Designing a minibinder for an HU family protein

The target is an HU family DNA-binding protein from Methylobacteriaceae, and the sequence used may be one domain of it. The binding site spans several helices and neighbouring strands, with both nonpolar and charged side chains. The binder has 66 residues, forming three helices and an acidic tail.

Target sequence: MTKNELASAVAKQAGVTKAVAQSVIDALGDQINVTVRKGEEAVLPGVGRFSRKQRDARVGRNPRTGETVQIASKRVVAFKAAKEFRDAVA

Starting binder: MSIVDAIAKQLREKGVPMSAKDVLRVSKAVFEEAERSMPSSSIKSFAARLLRLMGGNSEEEEEEDD

Folding the sequences together gives this model.
Amino acid sequence: MTKNELASAVAKQAGVTKAVAQSVIDALGDQINVTVRKGEEAVLPGVGRFSRKQRDARVGRNPRTGETVQIASKRVVAFKAAKEFRDAVA
Amino acid sequence: MSIVDAIAKQLREKGVPMSAKDVLRVSKAVFEEAERSMPSSSIKSFAARLLRLMGGNSEEEEEEDD
Repeated sequence: MTKNELASAVAKQAGVTKAVAQSVIDALGDQINVTVRKGEEAVLPGVGRFSRKQRDARVGRNPRTGETVQIASKRVVAFKAAKEFRDAVA
Repeated sequence: MSIVDAIAKQLREKGVPMSAKDVLRVSKAVFEEAERSMPSSSIKSFAARLLRLMGGNSEEEEEEDD
């Protein structure tokens, strides 16, 4: 599914133009990213919440060789769905 | 300020005035339609794919070294 196809489906469901739906999709991505990069939680009522999760750097070890493996710290986006959203998509 | 208010503000600045309630309603539709249409093994995986679609290819760290 492309962004354009999603915008068309959303426009039909929500009763807005495809251009408006596209604008909302773009703004969603922008605002979630901005909020999460600040270290804040992006909360969409009835949908869920997005947050930044930092995987800590850790020293892993191959138990067979004993060789250590350095796992770099990185930041990923975590999503927790609201109950209302989970029910709507079931 | 909520993300819904921020979205409404961003749209207004681009000449697309929408109330916060309408922004939320359309946002819910975005997530619902995307979930219906995208193959996903979990809701977490779905969210990652949708975020990539909305913002392009931001931090997709794949293991293809070429």

All structures and binding effects described here are predicted by computer, and none is measured in a laboratory. Each mutant is made from the running best, initially the starting binder, and compared with it. Residues belong to the binder unless identified as the target's.

1. What happens with I3→V, E33→D, E35→Q and F46→L? In helix 1, I3 touches target Q31, I32 and L44. In helix 2, E33 meets target A9, V10 and Q13, and E35 meets target V89, while F46 in helix 3 lies against target F85. Predicted affinity is about the same, so nothing is kept. V3 shifts to target T35, A42 and L44, and D33 trades target Q13 for a hydrogen bond to the backbone of target V10. Q35 and L46 retain their partners, suggesting that these positions accept similar side chains.

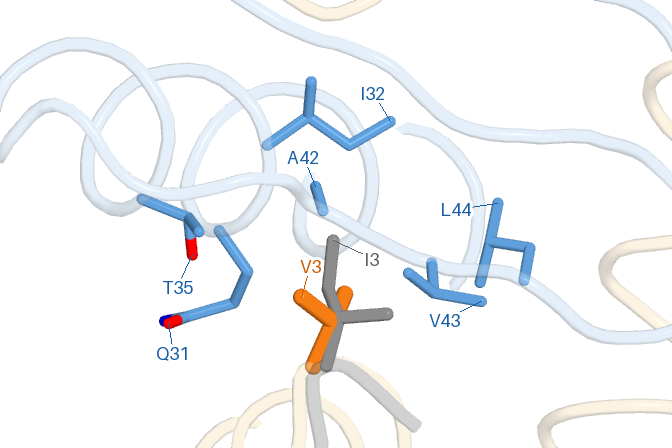
Binder I3→V near target Q31, I32, A42 and L44, with the old side chain gray, the new one orange and target residues blue. Here and below, any dashes link polar atoms that lie close in one sampled model; the description keeps to bonds found in a majority of the models.

2. How does the binder take L11→A, F31→Y, L51→T and L53→K? L11 in helix 1 covers target S23, V24 and A27, and F31 in helix 2 sits among target L28, L44, V47, F50 and F85. In helix 3, L51 touches target I32, F50 and V77, and L53 touches target T2 and K3. Predicted affinity is far lower, and the mutant is dropped. It cannot be placed reliably on the target, so its contacts offer no explanation. Shrinking or adding polarity to four hydrophobic side chains at once plausibly undermines the interface.

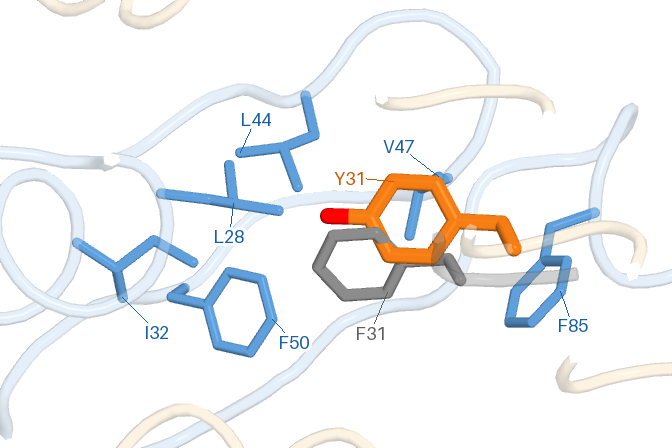
Binder F31→Y among target L28, L44, V47, F50 and F85.

3. Do R25→Y and A29→V, both in helix 2, make a difference? R25 hydrogen-bonds to the backbone of target A14, and A29 touches target Q13. Predicted affinity hardly moves, and the starting binder stays. Y25 rests on target A14 without the bond, while V29 reaches target V10, Q13 and A14. E32 loses its hydrogen bond to target Q13, so added nonpolar contact may be offset by lost polar contact.

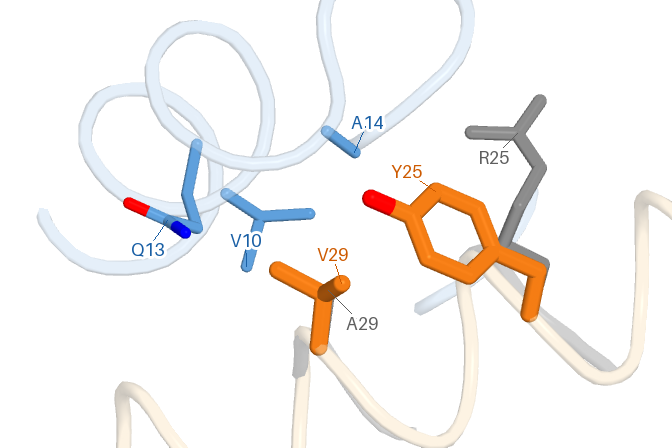
Binder A29→V and R25→Y beside target V10, Q13 and A14.

4. What comes of Q10→R with V26→L? Q10 in helix 1 touches target A27 and hydrogen-bonds to target D30 and Q31, and V26 in helix 2 touches target V24. The pair leaves predicted affinity essentially unchanged and is not kept. R10 has the same three partners but bonds only to target Q31, and L26 adds target A14 and V16. Small losses at A29 and E32 may cancel the gain.

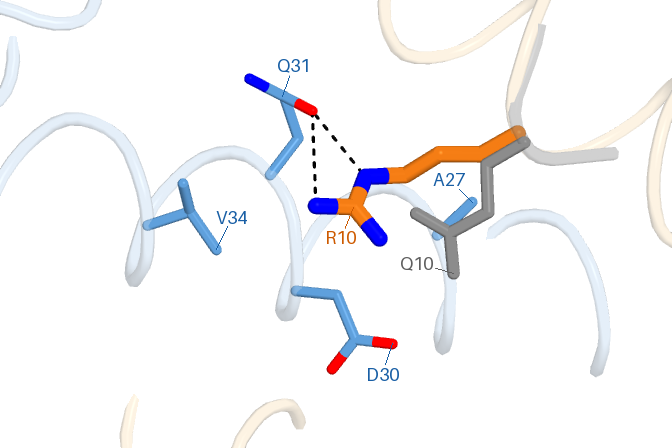
Binder Q10→R near target A27, D30 and Q31.

5. What about I3→L and S37→M, with E62→F and E63→D in the tail? I3 touches target Q31, I32 and L44, S37 in helix 2 touches target M1, and neither glutamate has a steady partner. Predicted affinity is higher, and this mutant becomes the running best. L3 adds target A42 and V43, and M37 adds target E5 and L6. F62 settles on target V77, while D63 touches target V76 and A78. The backbones of E61 and D63 both hydrogen-bond to that of target V77. Pairing the tail with this strand probably helps, as may the wider nonpolar contact, but no substitution is tested alone.

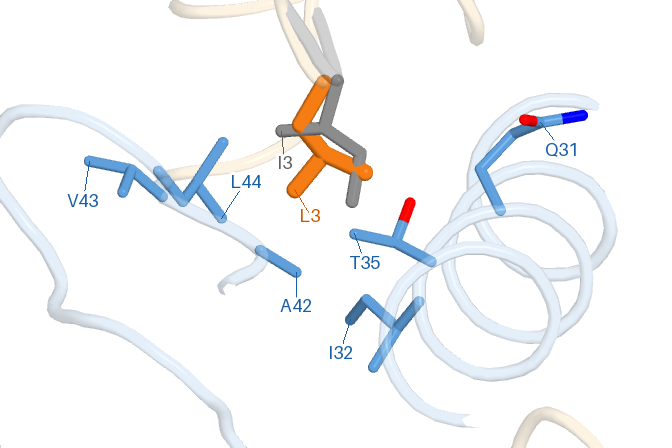
Binder I3→L near target Q31, I32, A42, V43 and L44.

6. Where do I7→V, A48→N and D66→Q lead? I7 in helix 1 lies against target A27, L28 and Q31, whereas A48 in helix 3 and D66 in the tail have no lasting contacts. Predicted affinity stays level, and none is adopted. V7 keeps all three partners, N48 grazes target V77, and Q66 remains free. The tail loses both backbone bonds to target V77 at no evident cost, so these bonds alone may not explain the previous gain.

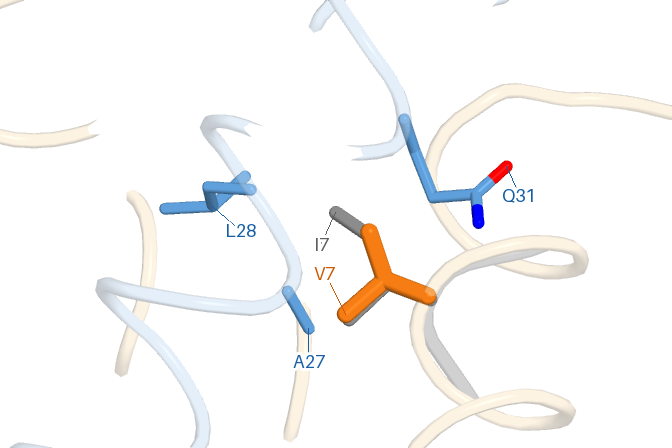
Binder I7→V against target A27, L28 and Q31.

7. What is the effect of L3→A, F31→W and E32→K? L3 touches target Q31, I32 and the strand from A42 to L44. F31 occupies its hydrophobic pocket, and neighbouring E32 hydrogen-bonds to target Q13. The mutant has lower predicted affinity and is discarded. A3 only brushes target V43 and L44, W31 loses target L28 and F85, and K32 has no steady partner. Alanine seems too short for its patch and tryptophan may fit the pocket poorly, though their effects cannot be separated.

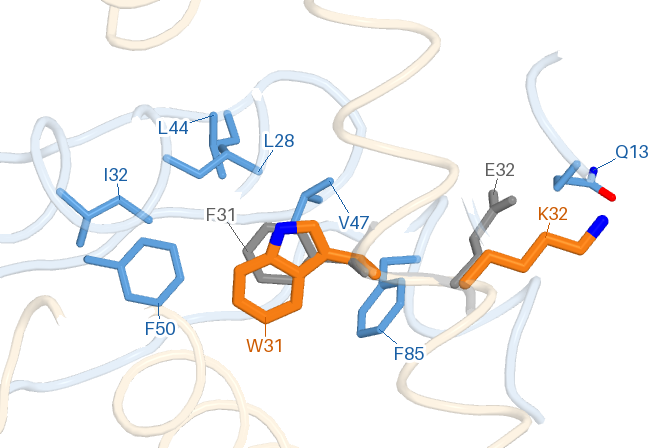
Binder F31→W and E32→K with target Q13, L28, L44, V47, F50 and F85.

8. Does it matter if Q10→M accompanies E61→D? Q10 touches target A27 and hydrogen-bonds to target D30 and Q31. In the tail, E61 forms a salt bridge with target K74 and a backbone bond with target V77. There is no clear change in predicted affinity, and the running best stands. M10 lies along the same residues without hydrogen bonds, which suggests these are dispensable. D61, still acidic, preserves both interactions.

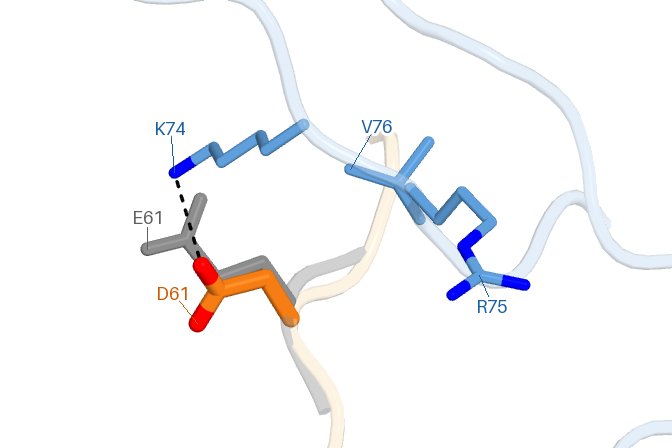
Binder E61→D beside target K74, R75 and V76.

9. How do Q10→R and S45→R fare together? Q10 again starts against target A27, bonded to target D30 and Q31, and S45 in helix 3 makes no regular contact. Predicted affinity comes out higher, and both substitutions are carried forward. R10 forms a salt bridge with target D30 and touches target Q31. R45 has no steady partner, but E61 gains contact with target V76 and a salt bridge to target R55. The charge pairs may help, although Q10→R brings no gain in mutant 4, so it cannot take the credit alone.

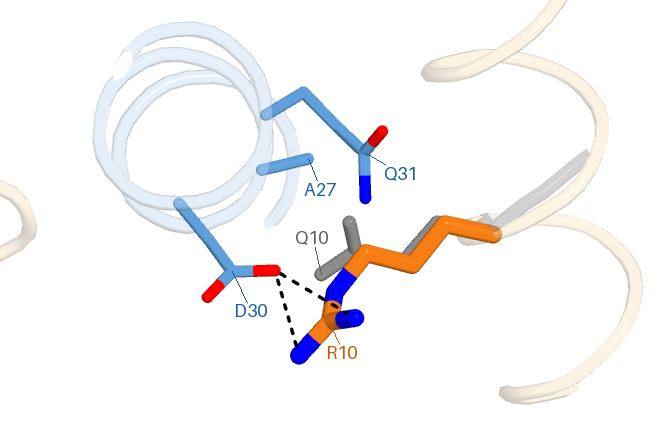
Binder Q10→R beside target A27, D30 and Q31.

10. What follows from R10→Q with V26→L, S27→V and E35→A in helix 2? R10 pairs with target D30, V26 touches target V24, S27 meets target L28 and L44, and E35 meets target V89. Predicted affinity is much as before, so the running best is retained. Q10 recovers its hydrogen bonds, L26 adds target A14 and V16, and V27 and A35 keep their partners. Either the salt bridge matters little or the other substitutions make up for it.

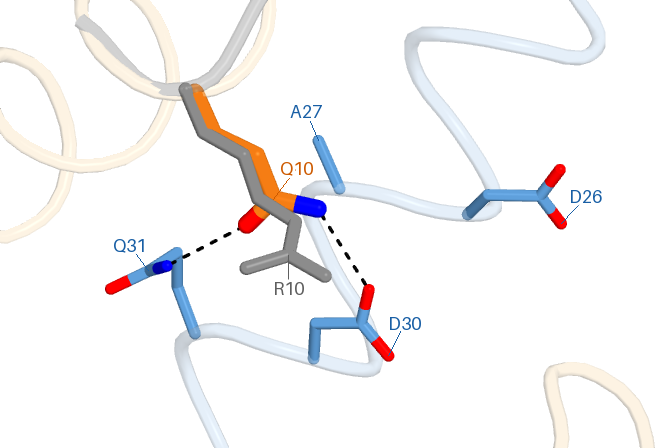
Binder R10→Q near target D26, A27, D30 and Q31.

11. What do L11→Q, L24→R, V30→A and K44→F do? L11 touches target S23 and A27. In helix 2, L24 meets target L44 and P45, and V30 nestles among target V10, I25 and L28. K44 in helix 3 skims target F79. The result is far lower predicted affinity, and the mutant is set aside. Q11 hydrogen-bonds to target S23 but loses target A27, R24 loses target L44, and A30 scarcely reaches the valine's partners. F44 does rest on target F79, but this apparently cannot repay the hydrophobic contact lost at the other three positions.

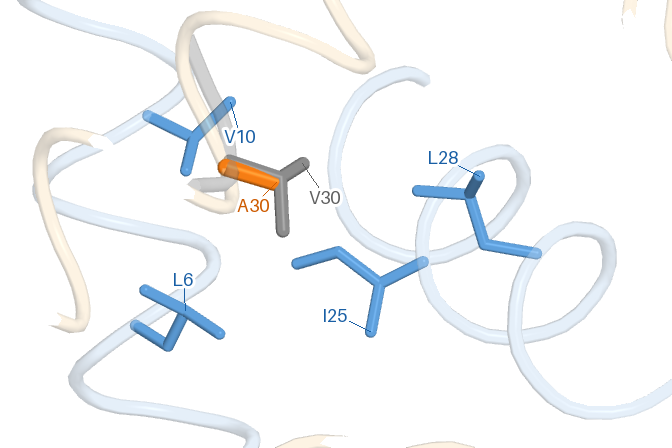
Binder V30→A among target L6, V10, I25 and L28.

12. How does the design respond to I7→N, L11→F, E33→I and E35→P? I7 covers target A27, L28 and Q31, and L11 touches target S23 and A27. E33 lies along target A9, V10 and Q13, and E35 meets target V89. Predicted affinity is much lower, and none is kept. N7 holds only target A27, while F11, I33 and P35 retain their partners. A polar side chain probably suits position 7 poorly. Proline, lacking a backbone hydrogen-bond donor, may also distort helix 2, where F31 loses target L28 and A34 loses target L6.

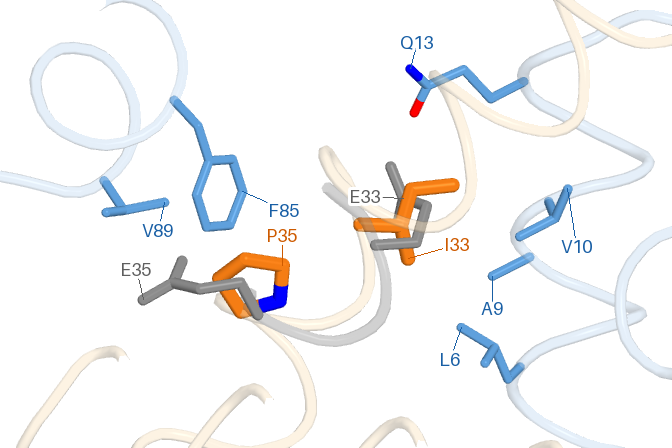
Binder E33→I and E35→P with target A9, V10, Q13 and V89.

13. Does anything change with L51→F and G55→A in helix 3? L51 touches target I32 and F50, and G55 has no steady contact. Predicted affinity remains similar, and the pair is not adopted. F51 exchanges target F50 for target N33, while F62 picks up target F50. A55 meets target G29 as M54 leaves it. Contacts seem to be redistributed with little net benefit.

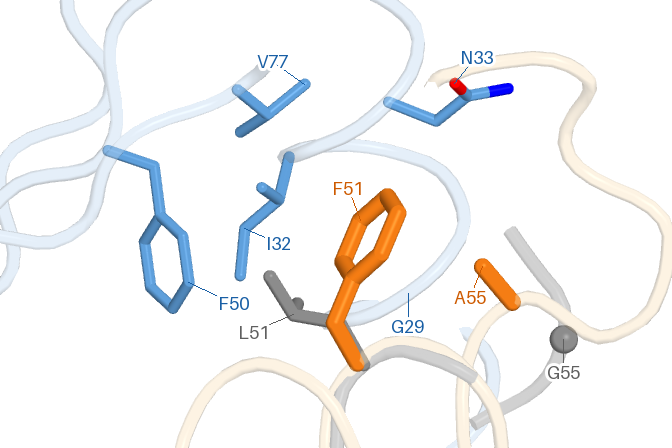
Binder L51→F and G55→A near target G29, I32, N33 and F50.

14. What results from K28→E and A29→I in helix 2? K28 lies against target V47, and A29 against target Q13. No real shift appears in predicted affinity, so the running best continues. E28 still touches target V47, and I29 spreads over target V10, Q13 and A14. The gain may be offset by E32 losing its bond to target Q13, or by placing a negative charge near target E84.

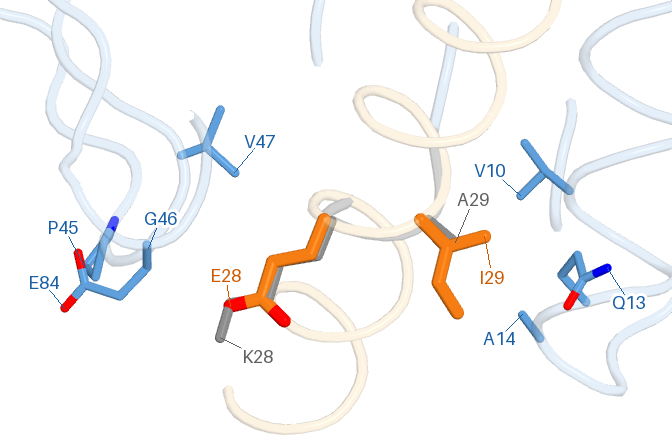
Binder A29→I and K28→E with target V10, Q13, A14, V47 and E84.

15. And if A6→R, S27→T and A29→I are combined? A6 in helix 1 just reaches target Q31, S27 touches target L28 and L44, and A29 touches target Q13. Predicted affinity is higher, making this the running best. R6 hydrogen-bonds to target T35, T27 keeps the serine's partners, and I29 again covers target V10, Q13 and A14. The new bond and fuller packing may both contribute. Larger residues at 27 and 29 bring no gain in earlier mutants, however, so the benefit may depend on the combination.

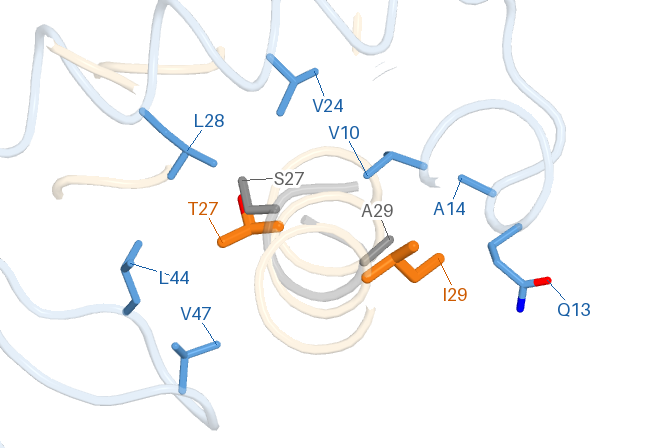
Binder S27→T and A29→I with target V10, Q13, A14, L28 and L44.

16. What happens when L51→F, M54→A and E61→D come together? L51 touches target I32 and F50, and E61 binds target K74 and V77. M54 in helix 3 lies against target I25, L28 and G29, and its backbone hydrogen-bonds to target K3. This mutant's predicted affinity is lower, and it is not kept. F51 again swaps target F50 for target N33, and D61 keeps its interactions, but A54 makes only faint contacts. Since L51→F and E61→D are tolerated in earlier mutants, losing the long methionine is the likeliest cause.

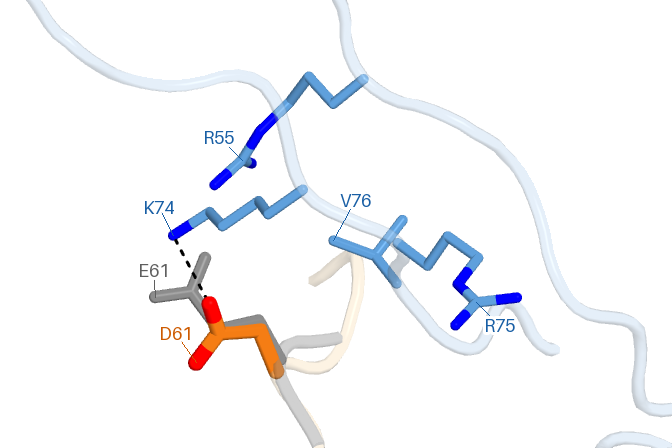
Binder E61→D near target R55, K74, R75 and V76.

The overall best is mutant 15, whose predicted affinity is far higher than the starting binder's and whose interface is modelled with confidence. It carries I3→L, A6→R, Q10→R, S27→T, A29→I, S37→M, S45→R, E62→F and E63→D.

Final binder: MSLVDRIAKRLREKGVPMSAKDVLRVTKIVFEEAERMMPSSSIKRFAARLLRLMGGNSEEEFDEDD

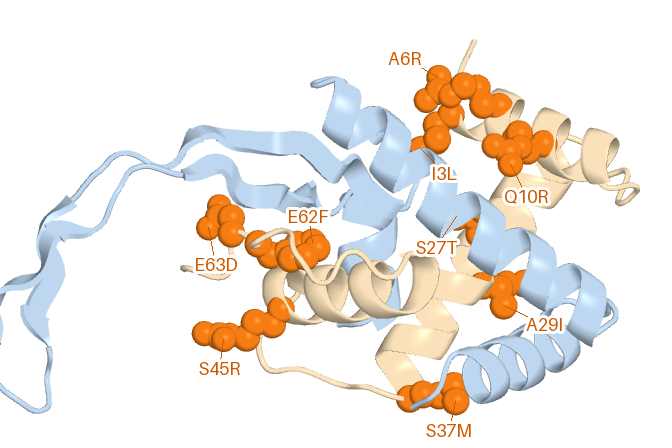
The whole final complex, with the target pale blue, the binder pale orange and side chains that differ from the start shown as orange spheres.

What does this target want from a binder? The predictions favor a broad hydrophobic core, although every mutant combines substitutions and individual roles are inferred. At its centre, F31 sits among target L44, V47, F50 and F85, while V30 and M54 cover target I25 and L28. Nonpolar side chains at 3, 7, 11, 24 and 51 extend that surface, and I29 and M37 reach the target's first helix.

Around the edge, the predictions favor R6 bonding to target T35 and an acidic tail that meets target K74 and R55, with F62 on target V77. Position 10 accepts glutamine, methionine or arginine, and the R10 salt bridge is not among the final model's contacts. Substitutions to avoid are those that accompany lower predicted affinity: alanine at 3, 11, 30 or 54, polar or charged residues at 7, 11, 24, 51 or 53, tyrosine or tryptophan at 31, and proline within helix 2.